Scientist: The target is a DUF2171 domain-containing protein from a Chloroflexota bacterium, possibly just one domain of it: MTDLRAGWVVLGNDGRRLGSIREVSQNYVLVSTGPFSGDLHVPASAIANIEHELVHLNIATRDAESMGWEQPPRGEDVLESNEPDLHRHV

The starting design is this nanobody: QVQLVESGGGLVQAGGSLRLSCAASGRTSSIFLMGWFRQAQGKEREFVATIFWSSGFPYYTNSVKGRFTISRDDATNTVYLQMNSLKPEDTAIYYCAALSRSNINDVFAPEYYSYWGQGTQVTVSS

Predicted structure:
Amino acid sequence: MTDLRAGWVVLGNDGRRLGSIREVSQNYVLVSTGPFSGDLHVPASAIANIEHELVHLNIATRDAESMGWEQPPRGEDVLESNEPDLHRHV
Amino acid sequence: QVQLVESGGGLVQAGGSLRLSCAASGRTSSIFLMGWFRQAQGKEREFVATIFWSSGFPYYTNSVKGRFTISRDDATNTVYLQMNSLKPEDTAIYYCAALSRSNINDVFAPEYYSYWGQGTQVTVSS
């Protein structure tokens, strides 16, 4: 997911907005779902397609909130923190 | 700024097929997505299908999935709706719609589409 950026819209495959990217990580994107909702850690495996300023998911928005994405993906958050330096100050 | 012209509507028996076309003209470089809505007599306009212009990524309402296919031709700025296995409940005026902005909440909601065609009648007889 080489071109993802904060602020991009995330759509479920039911055509509805899930939210906007807050933060891009190596194996997930953090998605803000609204001012009164918690963020979701959307795994890279749930991304079906990417276009300019938009991400399409392979699941419906109505289902995304029941996938347990309130927590980061377990196996991708290793201790070394030697993920590529994702210092995205923009 | 963008004009949309539909064609291909008509009368067809149940189980039959039609292909609708929608040609865009004017400031077409600003189009972000194009699609189809339909309105049956006495009902509100409802989403059918849309396609994102740059990626070709499609969305369909559930009742048409597997029967309708939306596609685009970049060279002619035209969107097609191939309608197979038509049913009487598909009878409606079909409207082409386009959105030139990237601020998207719900691609199924007609209020977010900026440009509309005049409509083409599709009638499916039993």
């Amino acid at each position: 997911m080489t071109d993802l950026r904060a602020g991009w819209v995330v759509l479920g495959n039911d055509g509805r907005r899930l939210g906007s990217i807050r933060e891009v990580s190596q194996n997930y994107v953090l998605v803000s779902t609204g001012p009164f909702s918690g963020d979701l850690h959307v795994p890279a495996s749930a991304i079906a397609n990417i276009e300019h300023e938009l991400v399409h998911l392979n699941i419906a928005t109505r289902d995304a909130e029941s996938m347990g994405w309130e927590q980061p993906p377990r196996g991708e958050d290793v201790l070394e923190s030697n993920e590529p330096d994702l210092h995205r100050h923009v | 700024q963008v004009q949309l012209v539909e064609s291909g509507g008509g009368l067809v028996q149940a189980g039959g097929s039609l292909r609708l076309s929608c040609a865009a003209s004017g400031r077409t470089s600003s189009i972000f997505l194009m699609g189809w809505f339909r309105q049956a007599q006495g009902k509100e306009r409802e989403f059918v299908a849309t396609i994102f212009w740059s990626s070709g990524f499609p969305y369909y309402t559930n009742s048409v999935k597997g029967r309708f296919t939306i596609s685009r031709d970049d060279a002619t700025n035209t969107v097609y709706l191939q309608m197979n296995s038509l049913k009487p409940e598909d009878t409606a005026i079909y409207y082409c719609a386009a959105l030139s902005r990237s601020n998207i909440n719900d691609v199924f909601a007609p209020e977010y589409y900026s440009y509309w065609g005049q409509g083409t009648q599709v009638t499916v007889s039993s």

How does it sit?

Colleague: All the structures and binding effects here are computed predictions, not experimental findings. Numbering runs sequentially along each chain, without an antibody scheme.

In the nanobody's CDR2, F52 rests on target L11, E51, L54 and H56, while F57 covers target A48, N49 and H56. Binder S55 hydrogen-bonds to target E51. Binder Y59 lies along target L11 and the N13 to G15 loop, hydrogen-bonding to target H56 and the G12 backbone. In CDR3, N105 and V107 pair backbone to backbone with target R17 and G15, respectively. Binder I104 meets target L11 and L54, and binder F108 leans on target D14 and G15.

Scientist: Does S102T in the nanobody favour or disfavour binding?

Colleague: It is predicted to disfavour binding. S102 in CDR3 only grazes target E53, and with threonine the model finds no reliable pose. The branched side chain may fit the loop poorly, but that faint contact doesn't explain the loss.

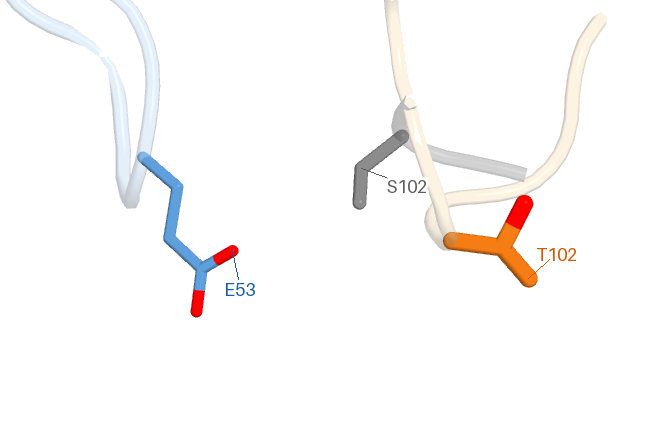
S102T beside target E53, with the old side chain gray, the new one orange and target residues blue. Only one of the repeated predictions is pictured each time, with dashes for its possible hydrogen bonds; a bond that most other predictions lack is treated as absent in the text.

Scientist: Does F57Y give the target a stronger partner than the starting design?

Colleague: No, an equivalent one is predicted. Tyrosine covers target A48, N49 and H56 just as phenylalanine does, so the added hydroxyl seems tolerated without contributing. The starting design remains the current lead.

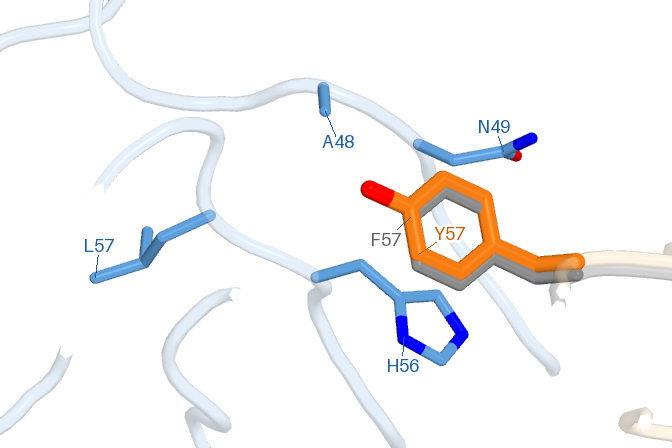
F57Y with target A48, N49, H56 and L57.

Scientist: Does S55N/Y59E/I104Y help or hurt?

Colleague: It hurts predicted binding, and the pose becomes uncertain. The mutant alters the serine bonded to target E51, replaces the ring beside target D14 with a like-charged acid, and enlarges the side chain on target L11 and L54. Any of these could be responsible.

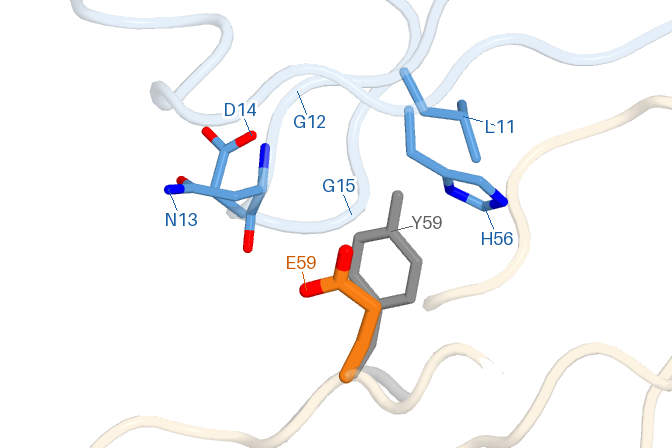
Y59E laid onto the earlier design's pose, with target L11 through G15 and H56.

Scientist: Is S54Y/F57N an improvement or a regression over the current lead?

Colleague: A predicted regression, with no dependable placement. Binder S54, which just brushes target E51, becomes bulky, while position 57 gives up the ring covering target A48, N49 and H56. Crowding and lost packing are both plausible, and this mutant can't separate them.

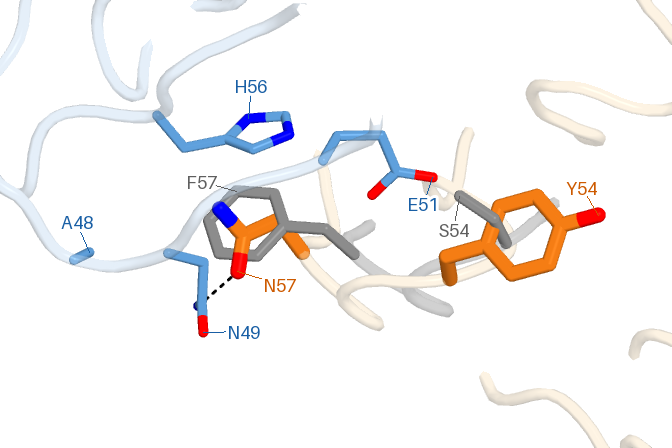
S54Y/F57N with target A48, N49, E51 and H56.

Scientist: Does Y59L favour or disfavour binding?

Colleague: It disfavours binding in the model, which no longer docks the nanobody convincingly. Leucine is hydrophobic, but it has neither the flat ring that lies along the target loop nor the hydroxyl that bonds to target G12 and H56. Hydrophobicity alone appears insufficient here.

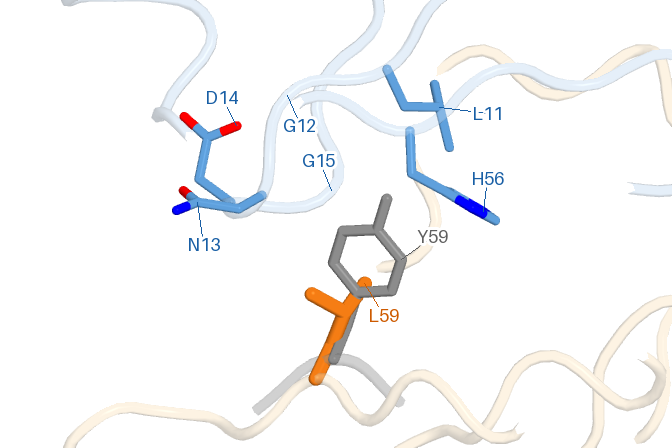
Y59L with target L11 through G15 and H56.

Scientist: Would F57Q make a stronger partner than the current lead?

Colleague: No, a comparable one is expected, so it isn't kept. Glutamine stays against target H56 and trades packing on target A48 and N49 for a hydrogen bond to N49. Binder S55 gains contact with target N49 and a backbone hydrogen bond to target E51, while binder Y59 loses its bond to target G12. Polar contacts apparently can compensate for this ring.

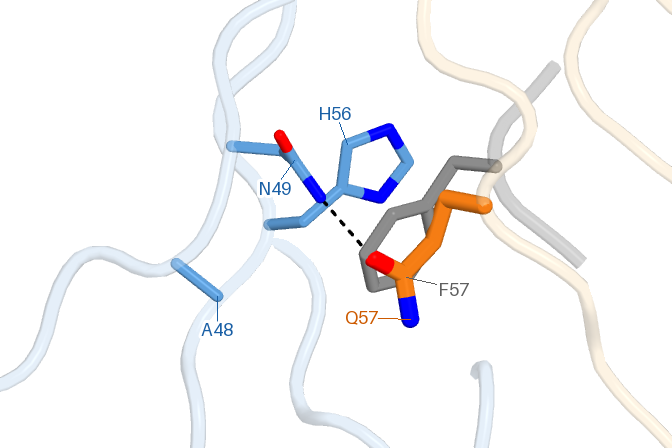
F57Q with target A48, N49 and H56.

Scientist: Does I104E help or hurt?

Colleague: It hurts, by prediction, leaving no trustworthy pose. Isoleucine sits against target L11 and L54, two nonpolar side chains. A carboxylate there would probably have to shed water without gaining a polar partner.

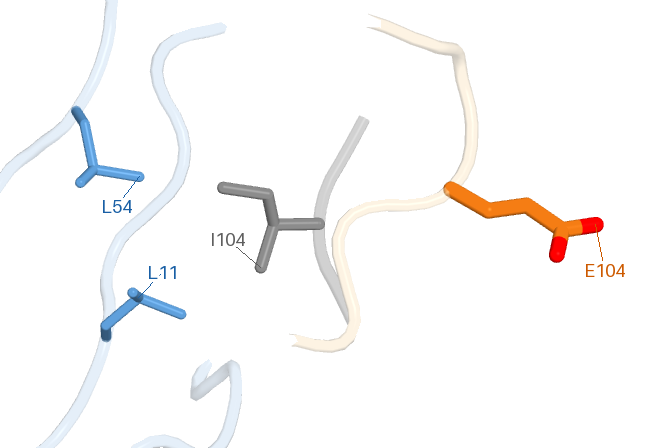
I104E laid onto the earlier design's pose, with target L11 and L54.

Scientist: For binding, is S102A/F108R an improvement or a regression?

Colleague: Neither; it is modelled on par, and the current lead stands. Alanine drops the faint contact with target E53. Arginine replaces ring packing on target D14 and G15 with a hydrogen bond to the D14 backbone. It also lies against target R16, where repulsion between positive charges may cancel any gain.

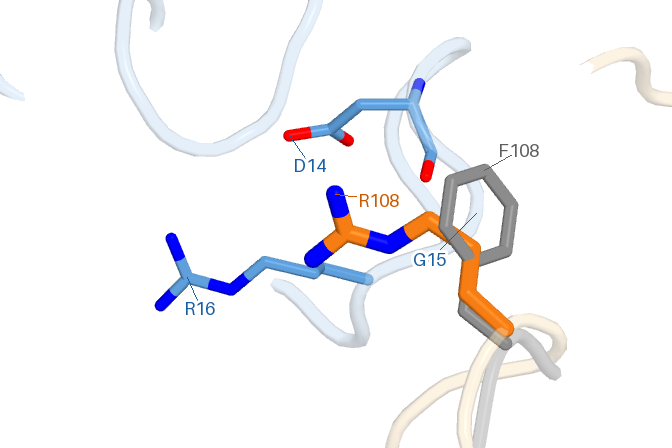
F108R with target D14, G15 and R16.

Scientist: Is binding favoured or disfavoured by S55N/F57Y?

Colleague: Disfavoured, the model says, and no clear pose emerges. F57Y alone is neutral and keeps its contacts, so suspicion falls on S55N or the combination. The longer amide may not reproduce serine's hydrogen bond to target E51.

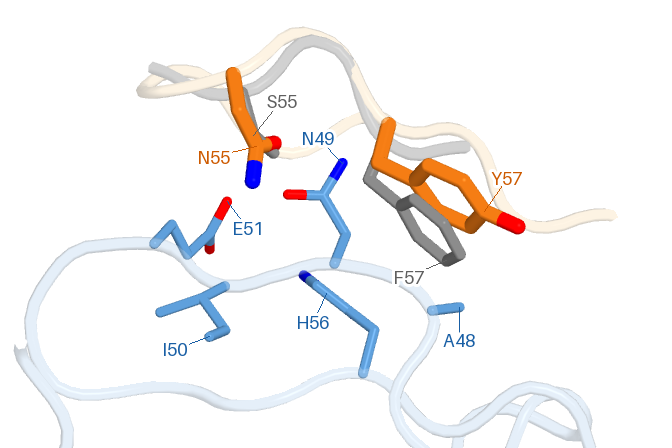
S55N/F57Y laid onto the earlier design's pose, with target A48 through E51 and H56.

Scientist: Does N105W/D106Y give the target a stronger partner?

Colleague: No, a weaker one is predicted, with its placement unresolved. Binder N105 pairs with the backbone of target R17, and binder D106 skims target G15 and R16. Two large aromatics might distort this stretch of CDR3, and a negative charge near the target's arginines is also removed. Neither mutation can be singled out.

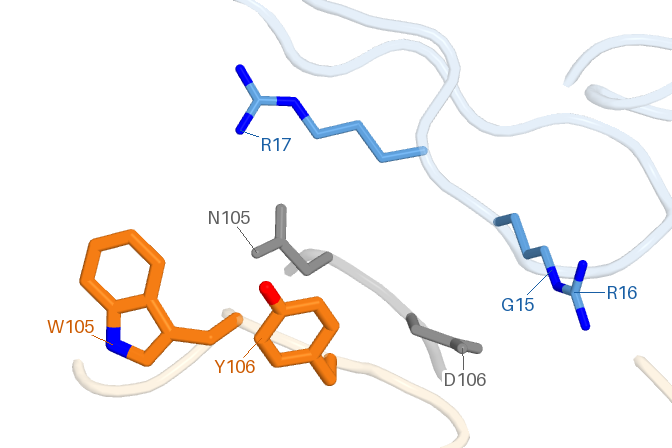
N105W/D106Y laid onto the earlier design's pose, with target G15, R16 and R17.

Scientist: Does F32L/S54G/Y112E help or hurt?

Colleague: It helps predicted binding and becomes the current lead. Before the change, F32 in CDR1 brushes target E51 and H52, S54 in CDR2 brushes target E51, and Y112 in CDR3 has no lasting contact. None of the replacements touches the target consistently. Elsewhere, binder N103 gains a hydrogen bond to target R17, and binder Y59 loses its bond to target G12. The loops may settle differently, but no single mutation can take the credit.

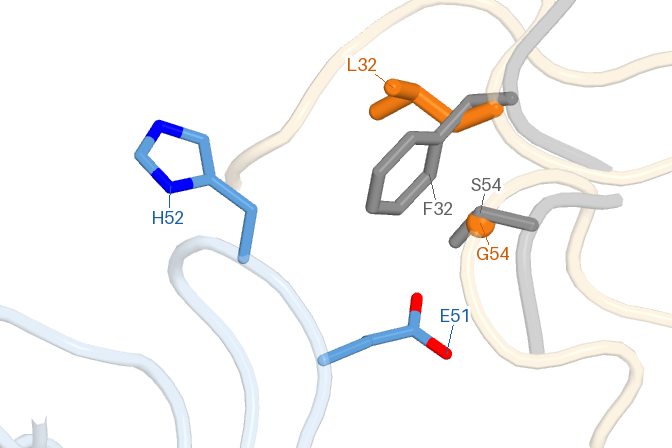
F32L/S54G with target E51 and H52.

Scientist: Is S55T/Y59T/V107I an improvement or a regression over that lead?

Colleague: A large predicted regression, without a credible pose. Threonine at 59 is probably too short to replace tyrosine against target N13, G15 and H56. The other mutations add bulk where binder S55 bonds to target E51 and binder V107 pairs with target G15, so three anchoring points change at once.

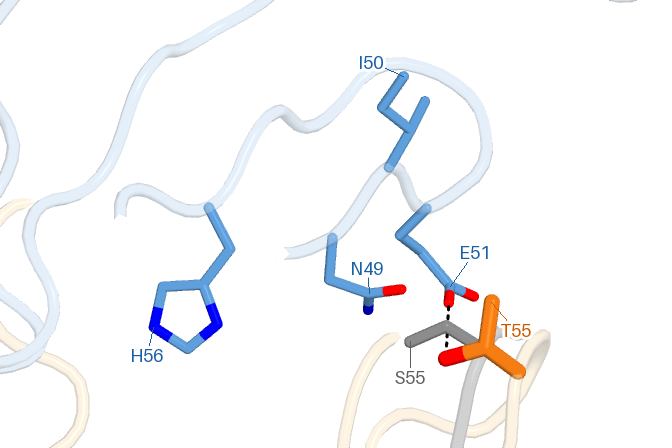
S55T with target N49, I50, E51 and H56.

Scientist: Does F108N favour or disfavour binding?

Colleague: It favours binding in the prediction and is carried forward. Ring packing on target D14 and G15 gives way to a hydrogen bond with the D14 backbone. Binder S55 also exchanges packing on target E51 for a backbone hydrogen bond to it. Arginine at 108 reaches the same target backbone in the earlier double mutant, so asparagine's advantage may be doing so without putting a positive charge beside target R16.

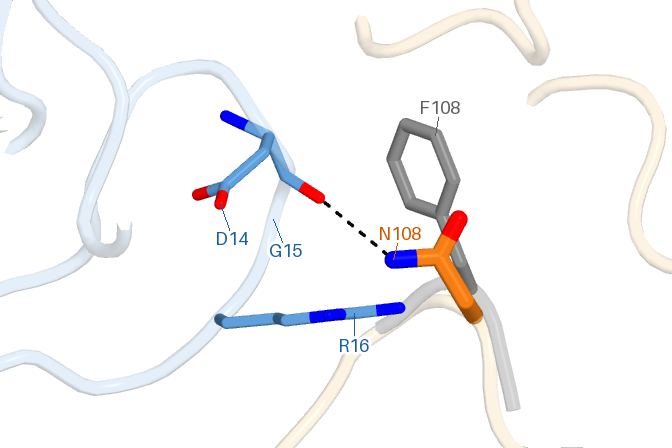
F108N with target D14, G15 and R16.

Scientist: Is F52Y/F57L/N105Q a stronger partner than the current lead?

Colleague: No, a far weaker one is expected. Tyrosine at 52 keeps target E51, L54 and H56 but loses L11. Leucine at 57 retains only target H56, letting go of A48 and N49. Glutamine at 105 preserves the backbone bond to target R17, and binder I104 gains contact with target L54. Thinner CDR2 packing is a likely cause, though the mutations aren't separated.

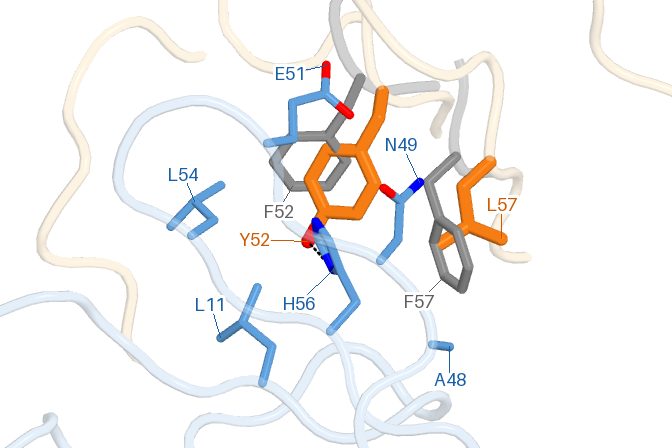
F52Y/F57L with target L11, A48, N49, E51, L54 and H56.

Scientist: Does D106A help or hurt?

Colleague: It hurts predicted binding badly. Aspartate and alanine both make only glancing contact with target G15 and R16, yet binder N108 loses its bond to the target D14 backbone, while binder I104 picks up target L11. The aspartate may shape CDR3 or complement the nearby target arginines, which its sparse contacts wouldn't reveal.

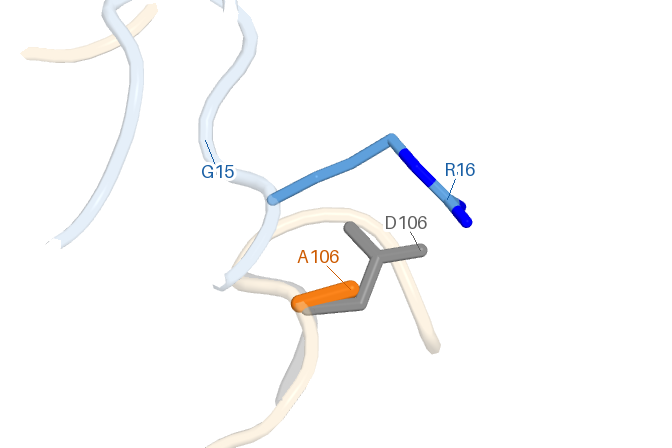
D106A with target G15 and R16.

Scientist: Is W53K/L99E an improvement or a regression?

Colleague: A predicted improvement, making it the current lead. W53 in CDR2 only grazes target E51, L99 in CDR3 has no persistent contact, and neither replacement engages the target steadily. Binder N103 even loses its hydrogen bond to target R17. The contacts don't account for this gain.

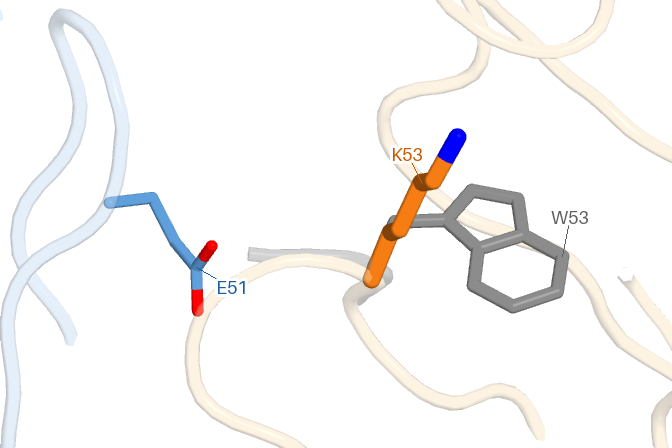
W53K with target E51.

Scientist: Does F52Y/Y59Q/S102I favour or disfavour binding?

Colleague: It strongly disfavours modelled binding, and no convincing pose remains. In the current lead, S102 hydrogen-bonds to target E53, which an isoleucine side chain cannot do. Position 59 loses its ring against target N13, G15 and H56, and position 52 gains a hydroxyl near target L11 and L54. All three could contribute.

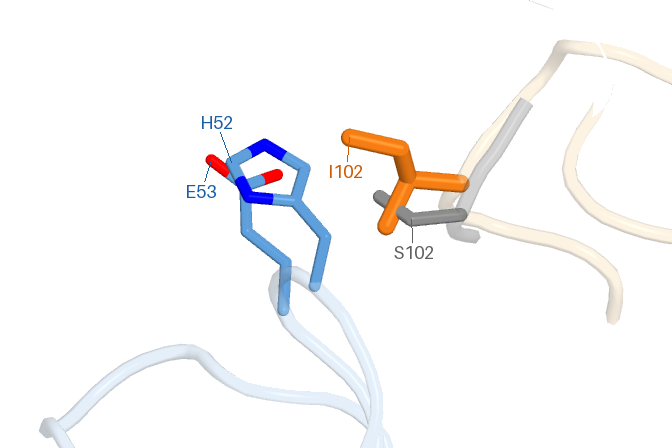
S102I laid onto the earlier design's pose, with target H52 and E53.

Scientist: Which design comes out best overall?

Colleague: The one carrying F32L/W53K/S54G/L99E/F108N/Y112E. It is predicted to bind far better than the start, and its interface is modelled with confidence. Its sequence is: QVQLVESGGGLVQAGGSLRLSCAASGRTSSILLMGWFRQAQGKEREFVATIFKGSGFPYYTNSVKGRFTISRDDATNTVYLQMNSLKPEDTAIYYCAAESRSNINDVNAPEEYSYWGQGTQVTVSS

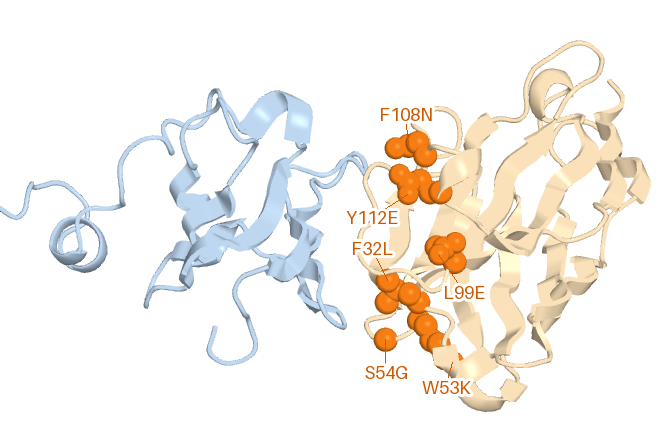
The final complex, with the target pale blue, the binder pale orange and side chains that differ from the start as orange spheres.

Scientist: So what does this target want from a binder?

Colleague: The predictions favour aromatic packing from CDR2: F52 on target L11, E51, L54 and H56, and Y59 against target N13 and G15 with a hydrogen bond to H56. Every mutant replacing either fares worse, though only Y59 is changed alone. Binder position 57 accepts phenylalanine, tyrosine or glutamine, all of which reach target N49 and H56. Small residues suit the target's acidic edge, where binder G54 and S55 bond to E51 and binder S102 bonds to E53.

Along the target's D14 to R17 loop, the predictions favour backbone pairing through binder N105 and V107, an aspartate kept at 106, and a neutral amide at 108. They also favour the grouped replacements of large hydrophobic residues at binder 32, 53, 99 and 112, for reasons the contacts leave open.

They argue against glutamate at binder 104, near the target's leucines, and against threonine at 102. More tentatively, since the evidence comes from combined mutations, avoid enlarging binder S55 or putting bulky aromatics at 105 and 106.